Student: The target is the RNA-binding protein KhpA from Streptococcus pneumoniae: MDTIENLIIAIVKPLISQPDALTIKIEDTPEFLEYHLNLDQSDVGRVIGRKGRTISAIRTIVYSVPTEYKKVRIVIDEK

The starting nanobody, numbered sequentially along its chain, is: ELQLVESGGGLVQAGGSLTVSCAASGRTSGIYFMGWSRQAPGKERELVAGIVSYGSTVYADTVKGRFTISRDNAKNTLYLQMNSLKPEDTAMYYCAALTKTADGILDAYWGQGTQVTVSG

Tutor: All structures and binding changes here are computed predictions, not laboratory measurements.

Student: If the starting template acquires p.Ser56Thr/p.Val58Phe, which way does binding move?

Tutor: Upward, the prediction says. In the binder's CDR2, Thr56 gains a contact with target Ala10. Phe58 keeps target Leu7 and trades Asn6 for Thr3 and Val65. Fuller nonpolar coverage may help, though neither substitution can take sole credit. This becomes the template.

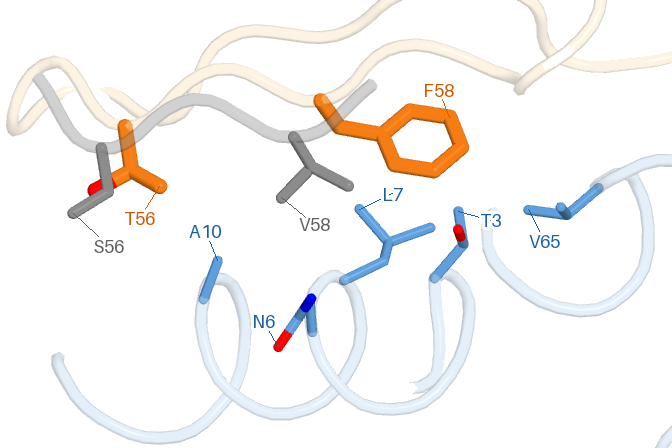
Binder p.Ser56Thr/p.Val58Phe, old side chains gray and new ones orange, with target Thr3, Asn6, Leu7, Ala10 and Val65 in blue. Throughout, dashed lines are the polar contacts of just the one model drawn; the discussion ignores those that don't recur across predictions.

Student: Does p.Ile105Gln/p.Leu106Trp make the binder less effective?

Tutor: Yes, it is predicted to be far less effective. In CDR3, Gln105 hydrogen-bonds to target Arg50's backbone but loses Arg53. Trp106 retains target Leu15 and Thr54 but loses Ile58, so its broad ring may fit poorly where leucine sits. The template stays.

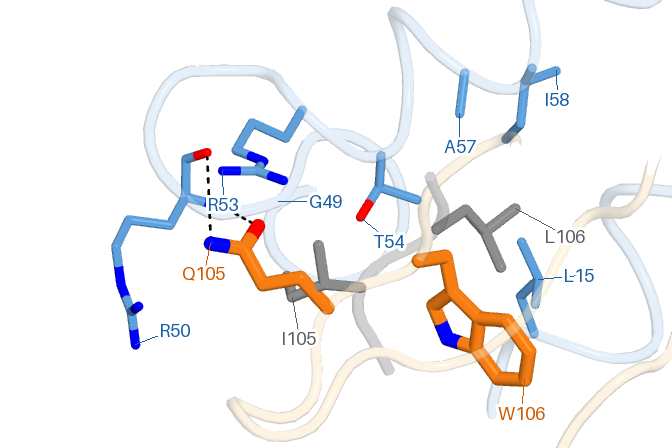
Binder p.Ile105Gln/p.Leu106Trp with target Leu15, Arg50, Arg53, Thr54 and Ile58.

Student: Does p.Phe58Tyr/p.Ile105Glu strengthen the binder's hold?

Tutor: No, modelled binding gets much weaker. Both new side chains keep the old partners, and Glu105 adds a hydrogen bond to target Arg50's backbone. Elsewhere, binder Ala60 loses target Pro66, and binder Asp61 loses target Thr3. Partly burying a charge or a hydroxyl could be costly, but this design cannot separate the two.

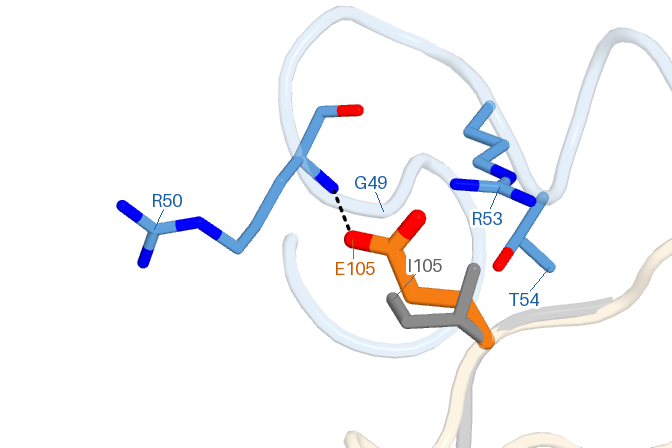
Binder p.Ile105Glu with target Gly49, Arg50, Arg53 and Thr54.

Student: Quick check on p.Tyr54Ser: gain, loss, or wash?

Tutor: A predicted wash. The binder's Tyr54 ring rests against target Pro14, while serine finds no lasting partner, so that contact seems dispensable. The template keeps tyrosine.

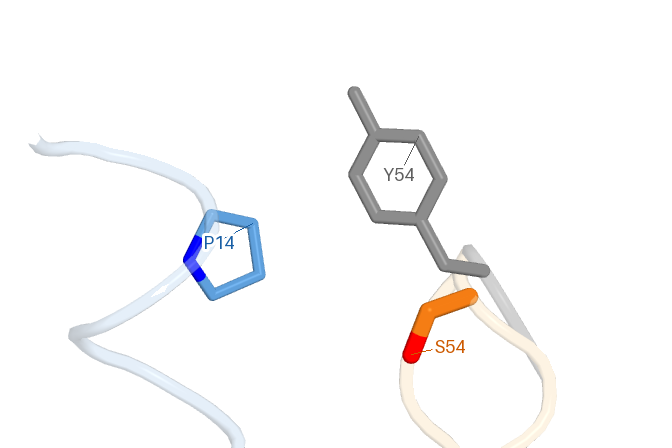
Binder p.Tyr54Ser with target Pro14.

Student: Is binding better after p.Phe33Trp/p.Lys100Leu, or not?

Tutor: Not better; computed binding is about unchanged. Binder Trp33 keeps target Ile61 and adds Ile11, while Leu100 meets target Leu15 just as lysine does. The original side chains may already offer enough nonpolar surface. Neither substitution is kept.

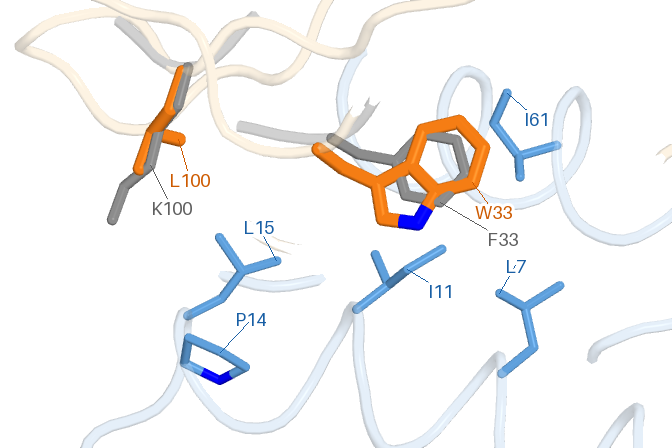
Binder p.Phe33Trp/p.Lys100Leu with target Ile11, Leu15 and Ile61.

Student: Suppose the template acquires p.Tyr32Asn/p.Thr99Leu. Where does binding go?

Tutor: It is expected to rise. In CDR1, Asn32 preserves the hydrogen bond to target Ile11's backbone but gives up tyrosine's packing against Ile11, Pro14 and Leu15. Binder position 99 has no stable target contact before or after. Binder Phe33 now reaches target Leu7, and binder Leu98 reaches target Ile11, so perhaps the neighbours settle better. This is the new template.

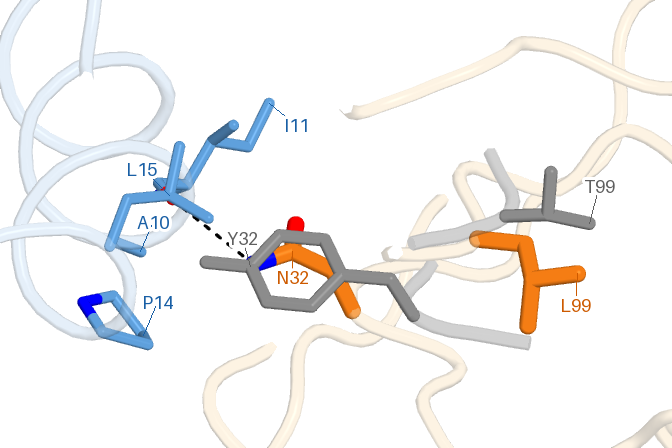
Binder p.Tyr32Asn/p.Thr99Leu with target Ala10, Ile11, Pro14 and Leu15.

Student: Does p.Tyr54Ser/p.Phe58Val render the binder less effective?

Tutor: No, it is predicted to be about equally effective. Ser54 lets go of target Pro14, and Val58 holds only target Leu7, losing Thr3 and Val65. Phenylalanine's extra reach therefore looks unnecessary in this setting. The template stands.

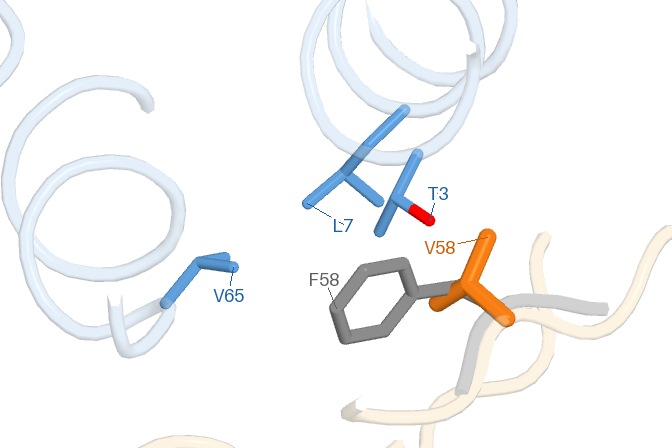
Binder p.Phe58Val with target Thr3, Leu7 and Val65.

Student: Does p.Ser53Trp tighten the hold on the target?

Tutor: No, modelled binding stays roughly where it is. Binder Ser53 only grazes target Pro14, and tryptophan makes no persistent contact, while binder Tyr54 slips off that proline. The added bulk apparently goes unused, and is not kept.

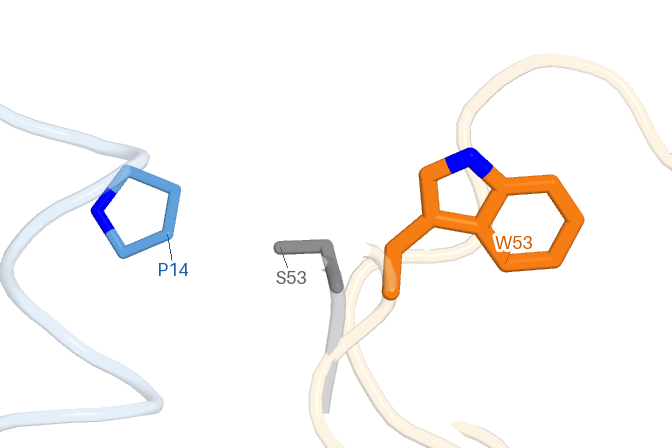
Binder p.Ser53Trp with target Pro14.

Student: Gain, loss, or wash for p.Asn32Tyr/p.Asp107Asn?

Tutor: A predicted loss. Binder Asp107's salt bridge to target Arg53 becomes a hydrogen bond. Tyr32 recovers its old packing, but binder Phe33 loses target Leu7 and Ile11, and binder Leu98 also loses Ile11. Either substitution could be responsible.

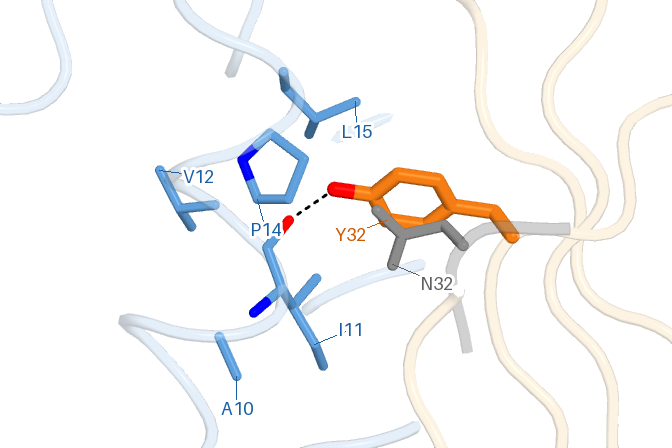
Binder p.Asn32Tyr with target Ile11, Pro14 and Leu15.

Student: Is binding better after p.Asn32Tyr/p.Asp107Thr?

Tutor: No, it is computed to be slightly worse. Thr107 gives up the salt bridge and merely brushes target Ala57. Tyr32 again covers target Ile11, Pro14 and Leu15 while binder Phe33 loses target Leu7 and Ile11, suggesting that the adjacent rings compete.

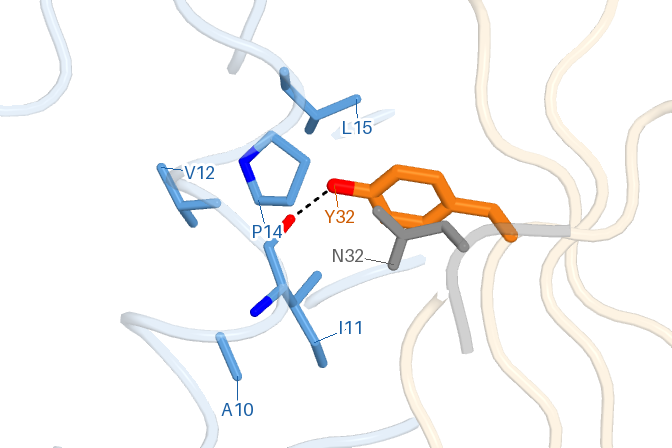
Binder p.Asn32Tyr beside target Ala10, Ile11, Pro14 and Leu15.

Student: If the template takes on p.Asn32Tyr/p.Ile105Thr, which direction does binding move?

Tutor: Downward, by prediction. Binder Ile105 lies along target Gly49, Arg50 and Arg53, whereas the smaller, more polar threonine reaches only Arg53. Tyr32's return comes with the same losses at binder Phe33, so both substitutions may contribute.

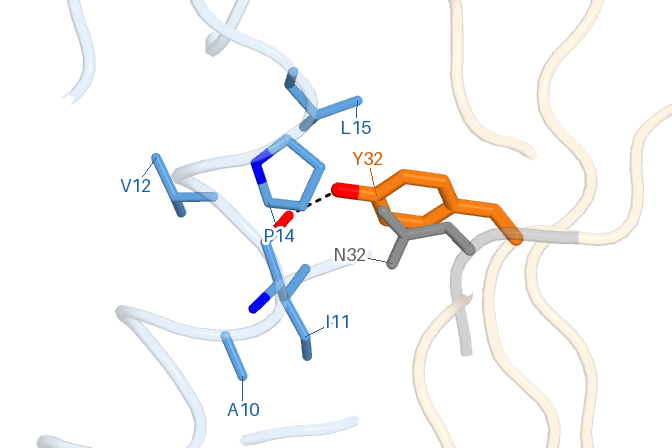
Binder p.Asn32Tyr near target Ile11, Val12, Pro14 and Leu15.

Student: Does p.Phe58Leu/p.Leu106Phe leave the binder less effective?

Tutor: Yes, predicted binding is far weaker. Leu58 loses target Val65. Phe106 keeps leucine's partners and adds target Ile11, but binder Asn32 and Phe33 both lose their hold on that residue. Binder Asp61 also comes near the like-charged target Glu68. Since position 58 tolerates valine, I suspect the ring at 106, though it is not tested alone.

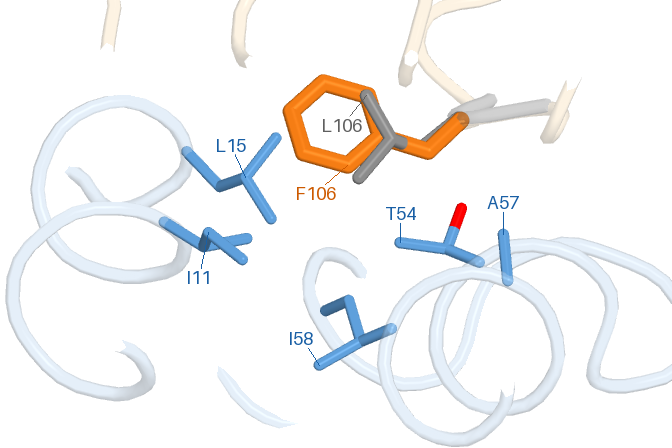
Binder p.Leu106Phe with target Ile11, Leu15, Thr54, Ala57 and Ile58.

Student: Does p.Ala108Leu strengthen the binder's grip?

Tutor: Yes, modelled binding strengthens slightly. Binder Ala108 hardly reaches target Ala57, while leucine settles against Thr60 and Ile61 on the same helix. The longer side chain plausibly covers more nonpolar surface. This becomes the template.

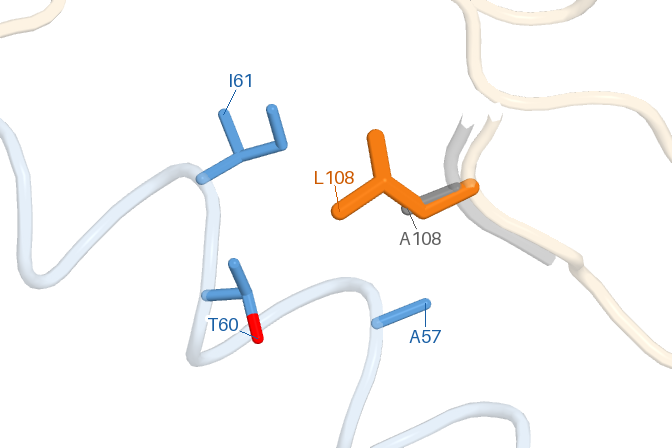
Binder p.Ala108Leu with target Ala57, Thr60 and Ile61.

Student: Quick check on p.Asn32Tyr/p.Ile105Gln: gain, loss, or wash?

Tutor: A computed loss. Gln105 retains isoleucine's partners and adds hydrogen bonds to target Thr54 and the Arg50 backbone, while Tyr32 adds bonding to target Leu15's backbone. However, binder Phe33 and Leu98 lose target Ile11. The new bonds may not repay the lost packing and the cost of stripping water from polar groups.

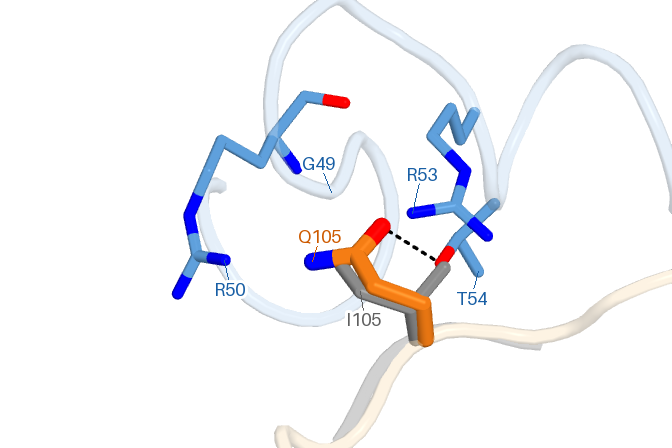
Binder p.Ile105Gln with target Gly49, Arg50, Arg53 and Thr54.

Student: Is binding better after p.Tyr54Ser/p.Asp107Asn, or not?

Tutor: Not better; it is predicted to be about the same, and the template stays. Ser54 loses target Pro14 and Asn107 loses target Arg53, so even the salt bridge appears dispensable. That points to Tyr32 as the likelier cost in the earlier p.Asn32Tyr/p.Asp107Asn design.

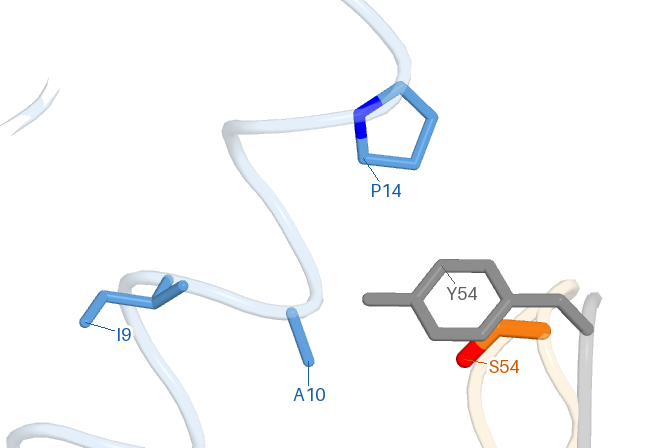
Binder p.Tyr54Ser with target Ile9, Ala10 and Pro14.

Student: Which design is best overall?

Tutor: The one carrying p.Tyr32Asn/p.Ser56Thr/p.Val58Phe/p.Thr99Leu/p.Ala108Leu. It is predicted to bind far better than the start, with a confidently modelled interface: ELQLVESGGGLVQAGGSLTVSCAASGRTSGINFMGWSRQAPGKERELVAGIVSYGTTFYADTVKGRFTISRDNAKNTLYLQMNSLKPEDTAMYYCAALLKTADGILDLYWGQGTQVTVSG

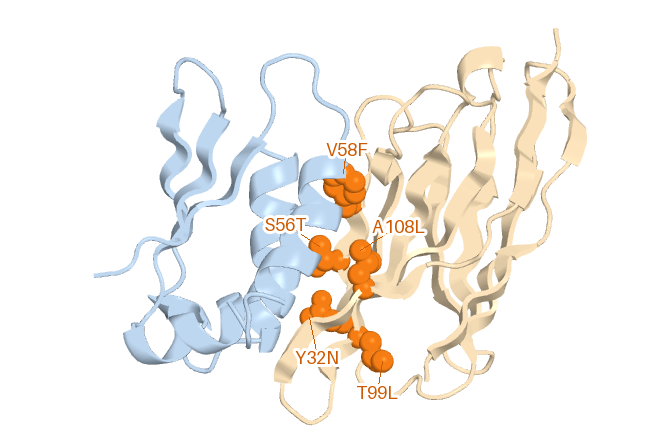
The whole final complex, with the target pale blue, the binder pale orange and side chains that differ from the start as orange spheres.

Student: So what does this target want from a binder?

Tutor: The predictions favor well-fitted nonpolar side chains against its helices. Binder Phe33 and Leu98 cover the patch around target Ile11 and Ile61, and leucine at 108 modestly improves on alanine. Binder Leu106 sits against target Leu15, Thr54 and Ile58, with its backbone bonded to Thr54, while binder Ile105 lines target Gly49, Arg50 and Arg53. At binder position 32, they lean toward a compact asparagine that bonds to the target backbone, seen only alongside Leu99.

They argue against polar replacements at binder 105, aromatic rings at 106 and restoring tyrosine at 32, although each warning rests on paired substitutions. The binder's rings at 54 and 58 and its salt bridge from 107 look optional. Extra contacts alone do not ensure better predicted binding, especially when neighbouring residues lose theirs.